# Substitutions in a minibinder against the hydrolase YdeN

The target is the hydrolase YdeN from Bacillota.

Target sequence: MNKQAQDKNGYILHGFDASSTRHWFPWLNKFLTDKGAITESIDMPTPAQPDCRTWLSFLSERITRISSNTYFVAHSLGCITTLRYLQTLGAPIGGVVLVSGFDQPIPGFSFLDAFTATSLDYDLLSRIIPNRAVVSAMDDPIVPHEFSRSFAERFDAVFYETKTGGHYLDADGVTTLPIVADVLSRMMK

Starting binder sequence: DDSAERSVAAAFAFFFRAVFSRFRRRGGSDDDGPAALFDFMDDEDLEYLERLLRQYRRARRRRR

This is the structural model for those sequences.
């Protein structure tokens, strides 16, 4: 029986100027659904003009299934958004896989600084999120690889890296991301 | 292979989409011409473009 994730549910959160139909998100959604999970890839409001408070309010209204069987996969700006949401909620979940994540200002993208302006409570987050992973490409030209490594260290997450992949965009040629599927599958066991 | 060059090129496209979005929010349009866009960019924008260009040239040299 290939229904390893039958009792699991998942959320996929995109980053700046993206959507649920971009990059590797449709592929991951299908991968999880094929394993029996109930998965939603969320379209954030005004993705080209993201606002931290608006994105957090939207998630609070949109997300209704939260339990120890709930998993989040997020990309880039979606990573810190996910953690801020979970910190506010304070409820235990199953795990997160944070792809190209960061918790500090990104050079050239200062209009995103509101998302990183306040520190996260990493003690709380590690207590409510037992399975924590960060994934980064060594050649990411947008979010420096060392930013994602430092983010993983502060979050006490397992850090995974690929030699290439850039920012893991469809423009980088990334429409599947097997390392994320593998990590997530191990978490859901 | 040219994966490093493609990654930096994607970063240029991403950056210019972000700059155009900000420019249009401030009342800019295509009718203003390209000089208006460059005048709109602040020093941080220009420094980032310089870093991206250096990264691209480095990646291109390593492709030889």
């Amino acid at each position: 029986m290939n229904k390893q994730a039958q009792d699991k549910n998942g959320y996929i959160l995109h980053g700046f100027d993206a959507s649920s139909t971009r990059h590797w998100f449709p592929w991951l959604n299908k991968f999880l659904t094929d394993k029996g999970a109930i998965t939603e890839s969320i379209d954030m409001p005004t993705p080209a003009q993201p606002d931290c408070r608006t994105w957090l309010s939207f998630l609070s209204e949109r997300i209704t299934r939260i339990s120890s069987n709930t998993y989040f996969v997020a990309h880039s700006l979606g990573c810190i958004t996910t953690l801020r949401y979970l910190q506010t909620l304070g409820a235990p979940i199953g795990g997160v896989v944070l792809v190209s994540g960061f918790d500090q200002p990104i050079p050239g993208f200062s209009f995103l600084d509101a998302f990183t302006a306040t520190s996260l409570d990493y003690d709380l987050l590690s207590r409510i999120i037992p399975n924590r992973a960060v994934v980064s490409a060594m050649d990411d030209p947008i979010v420096p690889h060392e930013f994602s490594r430092s983010f993983a260290e502060r979050f006490d997450a397992v850090f995974y890296e690929t030699k290439t992949g850039g920012h893991y965009l469809d423009a980088d040629g990334v429409t599947t991301l097997p390392i994320v599927a593998d990590v997530l599958s191990r978490m859901m066991k | 292979d040219d994966s490093a060059e493609r990654s930096v090129a994607a970063a240029f496209a991403f950056f210019f989409r972000a700059v155009f979005s900000r420019f249009r929010r401030r009342g800019g349009s295509d009718d203003d011409g390209p000089a208006a866009l460059f005048d709109f960019m602040d020093d941080e924008d220009l420094e980032y473009l310089e870093r991206l260009l250096r990264q691209y040239r480095r990646a291109r040299r390593r492709r030889r």

All structures and binding outcomes here are computer predictions, not measurements.

## Candidate 1

Changing the binder's Y to M at position 48 and Q to V at position 55, both in helix 3, lowers predicted affinity. Neither this candidate nor the starting design can be placed reliably on the target, so contacts offer no explanation.

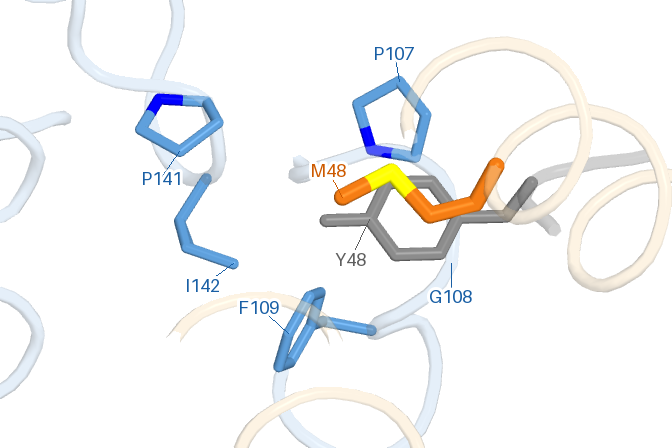
Y to M at position 48, with the old side chain gray, the new one orange, and target P107, G108, F109, P141 and I142 blue. Dashes in these pictures mark polar contacts in a single prediction; some don't hold up in repeat predictions, and the text doesn't count them.

## Candidate 2

Helix 1 of the starting design takes R to K at position 6, R to H at position 17 and S to L at position 21. The calculation disfavors the combination, and the binder's placement remains uncertain.

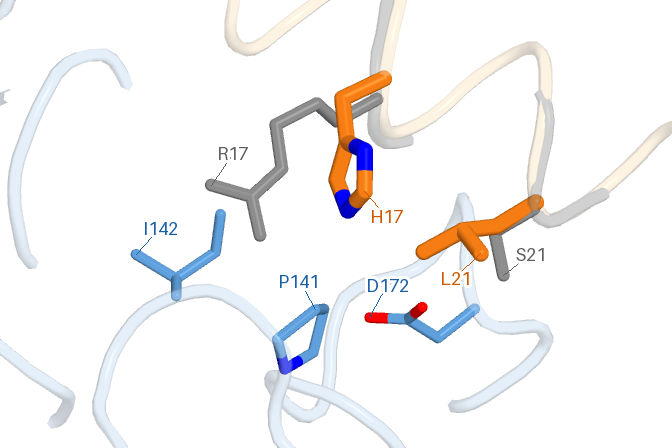
R to H at position 17 and S to L at position 21 near target P141, I142 and D172, with the old binder overlaid on the new pose.

## Candidate 3

With S to Y at position 7 in helix 1 and Y to L at position 48, the binder is predicted to bind more weakly. Again, there is no dependable interface to interpret.

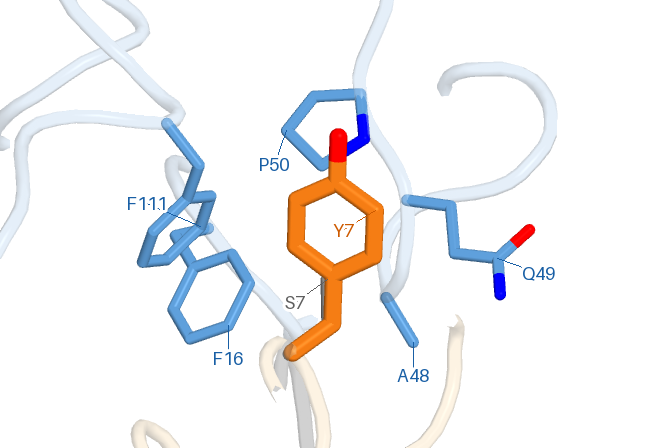
S to Y at position 7 near target F16, A48, Q49 and F111, with the old binder overlaid on the new pose.

## Candidate 4

Substituting R to H at position 6 and R to Y at position 51 is expected to give a weaker binder. Helices 1 and 3 each lose a positive charge, but no clear binding mode emerges.

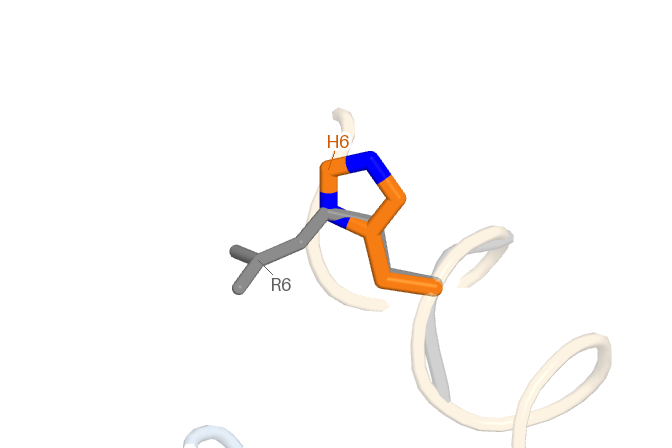
R to H at position 6, with the old binder overlaid on the new pose and no target residue near enough to draw.

## Candidate 5

Helix 1 receives A to I at position 10 and A to L at position 11, and predicted affinity falls. The added hydrophobic bulk leaves the placement unresolved, and the starting sequence remains the best design so far.

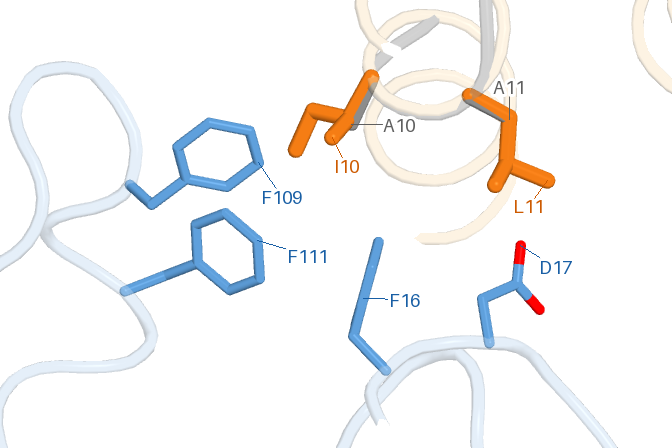
A to I at position 10 and A to L at position 11 near target F16, D17, F109 and F111, with the old binder overlaid on the new pose.

## Candidate 6

With S to E at position 3 and Y to F at position 48, predicted affinity rises. The binder now takes a well-defined position: E3 in helix 1 hydrogen-bonds to target T164, and F48 in helix 3 rests against target P107, G108 and F109.

Glutamate reaches farther than serine, and phenylalanine lacks the tyrosine hydroxyl, which may be costly to bury against a nonpolar loop. Either could account for the gain, and both are carried forward.

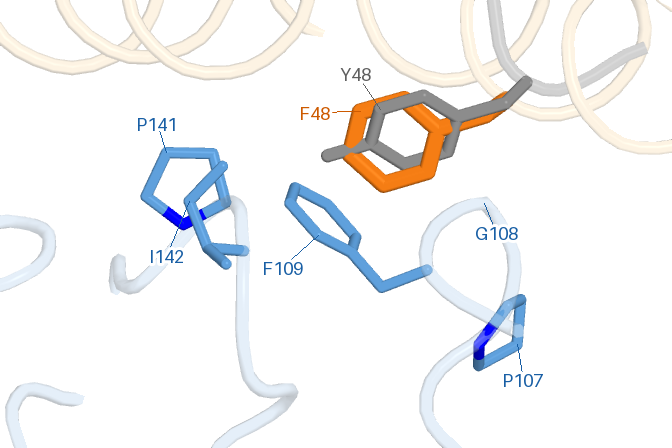
Y to F at position 48 beside target P107, G108, F109, P141 and I142.

## Candidate 7

A single substitution, S to H at position 7, is favored by the calculation. Serine hydrogen-bonds to target D172; histidine keeps that bond and also lies against target G165, G166 and D172. Glycines leave the backbone accessible, so the flat ring probably adds close packing without sacrificing the polar interaction. H7 joins the best design so far.

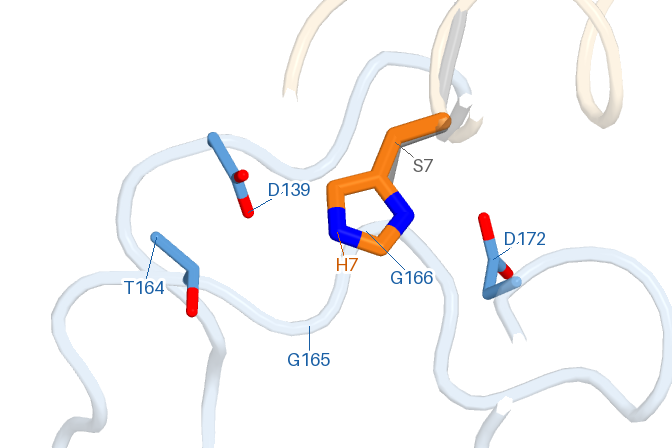
S to H at position 7 beside target T164, G165, G166 and D172.

## Candidate 8

Combining S to T at position 21 with E to D at position 44 lowers predicted affinity. Binder S21 hydrogen-bonds to the backbone of target A48, whereas threonine only touches that residue. In helix 3, the shorter D44 keeps the bond to the target's G108 backbone, loses the one to S110, and shifts its packing from G108 to P107. Binder A18 also loses contact with target F109. The missing hydrogen bonds may explain the decline, and the pair is discarded.

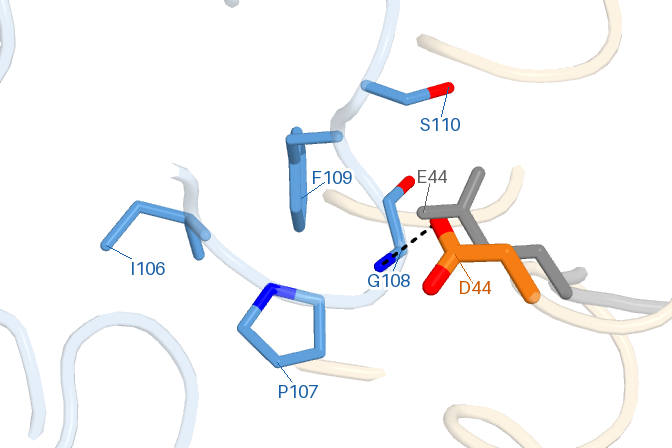
E to D at position 44 beside target P107, G108, F109 and S110.

## Candidate 9

This candidate carries H to L at position 7, F to E at position 15 and F to T at position 48, and is predicted to bind far more weakly. It no longer docks convincingly. Leucine cannot replace the hydrogen bond to target D172, and two rings that contact target F109 give way to a charged and a small polar side chain. Any of these losses could be responsible.

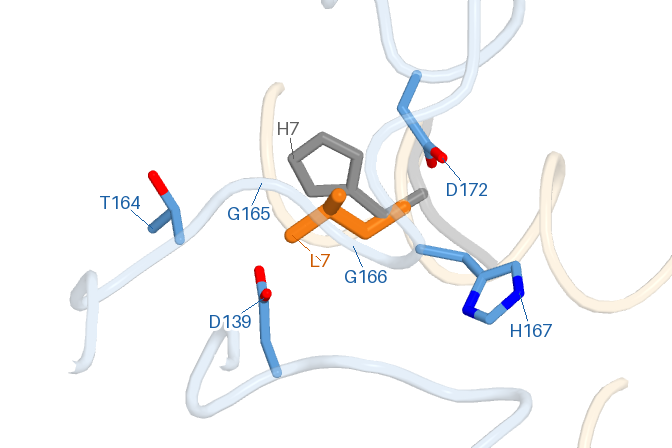
H to L at position 7, overlaid on the earlier design's pose, near target G165, G166, H167 and D172.

## Candidate 10

Pairing F to L at position 14 with E to D at position 44 raises predicted affinity. In helix 1, F14 contacts target F16, F109, I142 and L169, while leucine retains only F16 and I142. D44 behaves as in candidate 8. Elsewhere, binder F48 loses target I142, and binder R17 no longer sits near the positively charged target R22.

Leucine may fit this hydrophobic patch more comfortably, or reduced repulsion may help, but the contacts do not clearly explain the gain. Both substitutions are kept, although D44 now appears in a favored and a disfavored pair, leaving its own effect unknown.

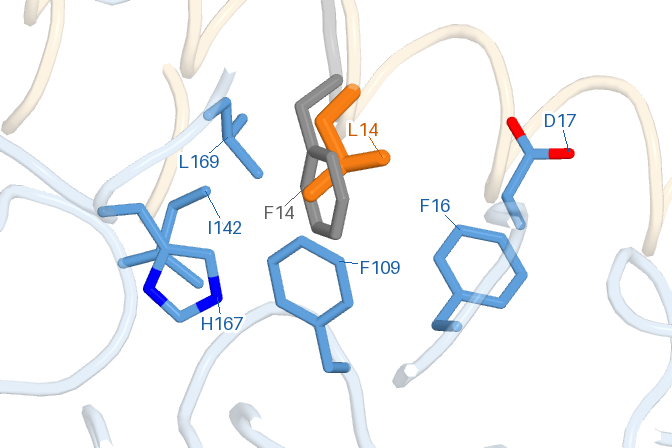
F to L at position 14 among target F16, F109, I142 and L169.

## Candidate 11

After H to R at position 7, A to E at position 18 and F to Q at position 48, predicted affinity falls sharply. No reliable placement survives. Binder A18 normally nestles among target F16, F109 and F111, where a carboxylate would probably be buried without a partner. The rings at positions 7 and 48 are also gone, so the cause cannot be isolated.

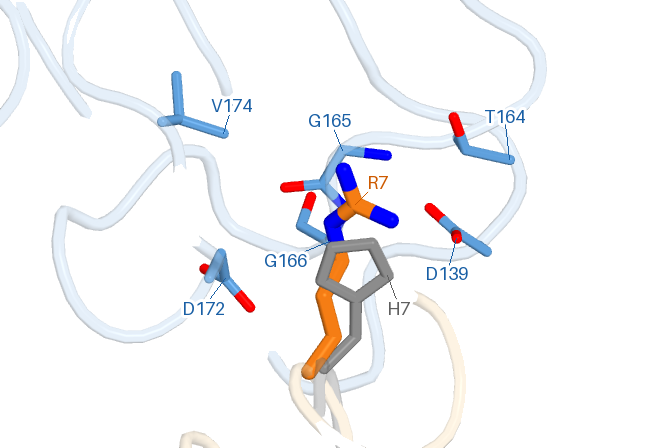
H to R at position 7, overlaid on the earlier design's pose, near target D139, G165, G166 and D172.

## Candidate 12

The candidate with E to Y at position 3 and S to L at position 21 is expected to be a much weaker binder. Y3 makes no lasting contact in place of the hydrogen bond to target T164. L21 touches target F16 and A48 but cannot bond to the A48 backbone as serine does. The new nonpolar contacts, including binder L14 with target F109, apparently fail to repay the lost bonds.

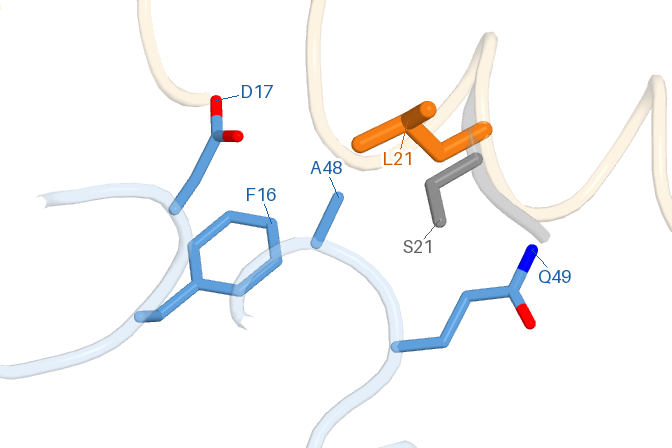
S to L at position 21 beside target F16, D17, A48 and Q49.

## Candidate 13

The substitutions R to E at position 17 and Q to H at position 55 are together disfavored. Binder R17 forms a salt bridge with target D17, and glutamate turns that attraction into repulsion. Position 55 loses only a glancing contact with target P141. The charge reversal is a plausible cause, although it is not tested alone.

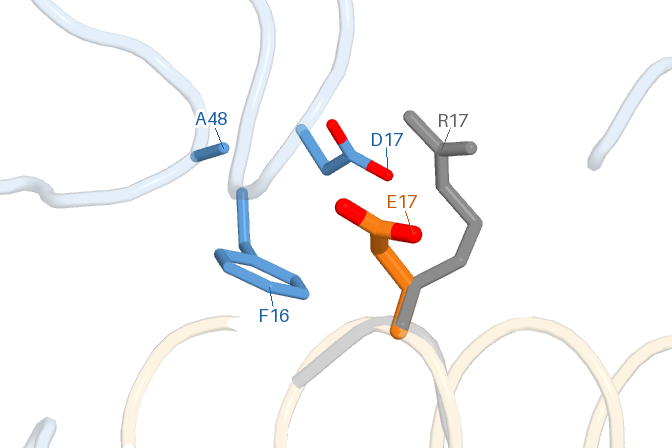
R to E at position 17 beside target F16, D17 and A48.

## Candidate 14

Introducing A to R at position 10 and D to S at position 44 greatly reduces predicted affinity. The binding mode becomes uncertain. Binder A10 sits against target A171 and D172, where arginine may be too bulky despite the nearby negative charge. Serine may also be too short to reproduce D44's bond to the backbone of target G108.

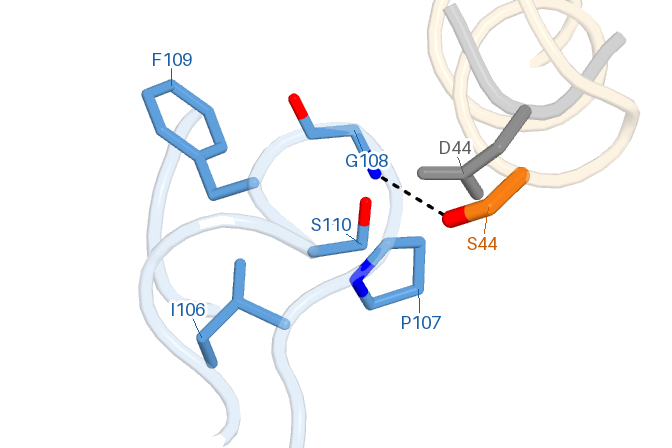
D to S at position 44 beside target P107, G108, F109 and S110.

## Candidate 15

With S to Y at position 21 and F to L at position 48, the design is predicted to bind much more weakly. Y21 trades the bond to the target's A48 backbone for one to D17, and contacts F16, D17 and A48. Binder L48 still meets target G108 and F109 and adds P107, while binder L14 gains target F109.

However, binder F15 loses its contact with target G108, binder D44 loses its bond there, and binder R17 approaches target R22. The new side chains may therefore gain contacts by disturbing their neighbors. Candidate 10 remains the best design so far.

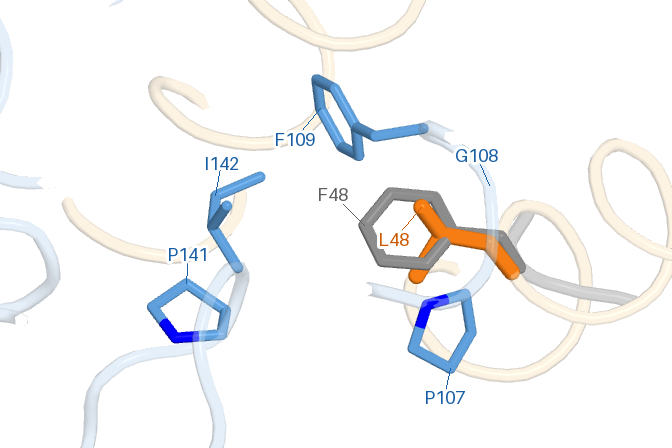
F to L at position 48 beside target P107, G108, F109 and I142.

## Candidate 16

Helix 1 takes A to D at position 13, R to Q at position 22 and R to A at position 25, and the result is predicted to bind more tightly. Before and after, position 13 has no persistent target contact, position 22 leans on target F111, and position 25 grazes target Q49. Binder L14 gains target F109, but binder R17 moves near the like-charged target R22.

These contacts do not readily explain the improvement, though the shift toward negative charge or a subtle repacking might contribute. All three substitutions are kept.

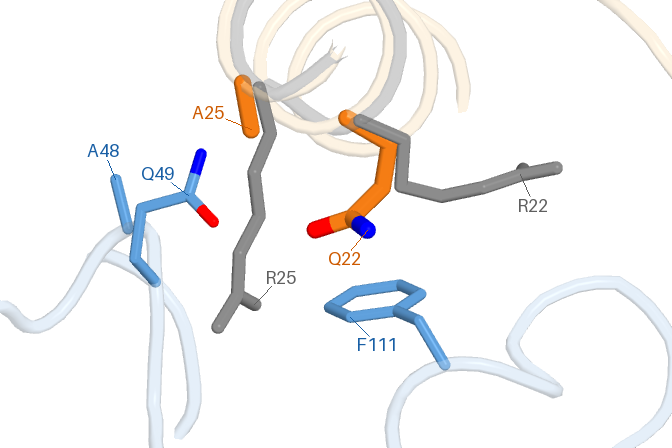
R to Q at position 22 and R to A at position 25 beside target A48, Q49 and F111.

## The final design and what the predictions favor

Candidate 16 is the best design overall, with predicted affinity far above that of the start. It carries the new residues E3, H7, D13, L14, Q22, A25, D44 and F48.

Final binder sequence: DDEAERHVAAAFDLFFRAVFSQFRARGGSDDDGPAALFDFMDDDDLEFLERLLRQYRRARRRRR

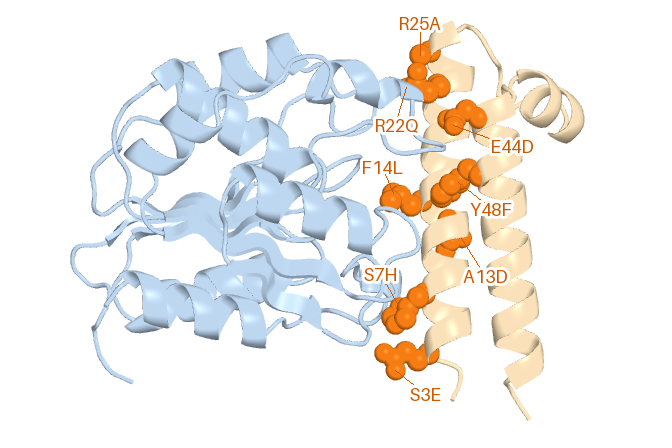
The final complex, with the target pale blue, the binder pale orange, and side chains that differ from the start as orange spheres.

The predictions favor a hydrophobic center presented by binder helices 1 and 3 to a site made mostly of loops. Binder A11, L14, F15 and A18 together cover target F16, F109, F111, P141 and I142, while binder F48 lays an aromatic ring against target P107 to F109.

Around this center, they favor polar side chains matched to specific partners: binder E3 with target T164, H7 with target D172, R17 with target D17, S21 with the target's A48 backbone, and an acidic residue at position 44 with the target's G108 backbone. Only histidine at position 7 is supported by an isolated substitution.

The disfavored combinations suggest what to avoid: bulk at binder position 10, anything larger than serine at 21, negative charge at 15, 17 or 18, and loss of the phenylalanine at 48 or the hydrogen bonds at 3 and 7. For predicted affinity against YdeN, well-fitted side chains and preserved polar bonds appear to matter more than added contacts.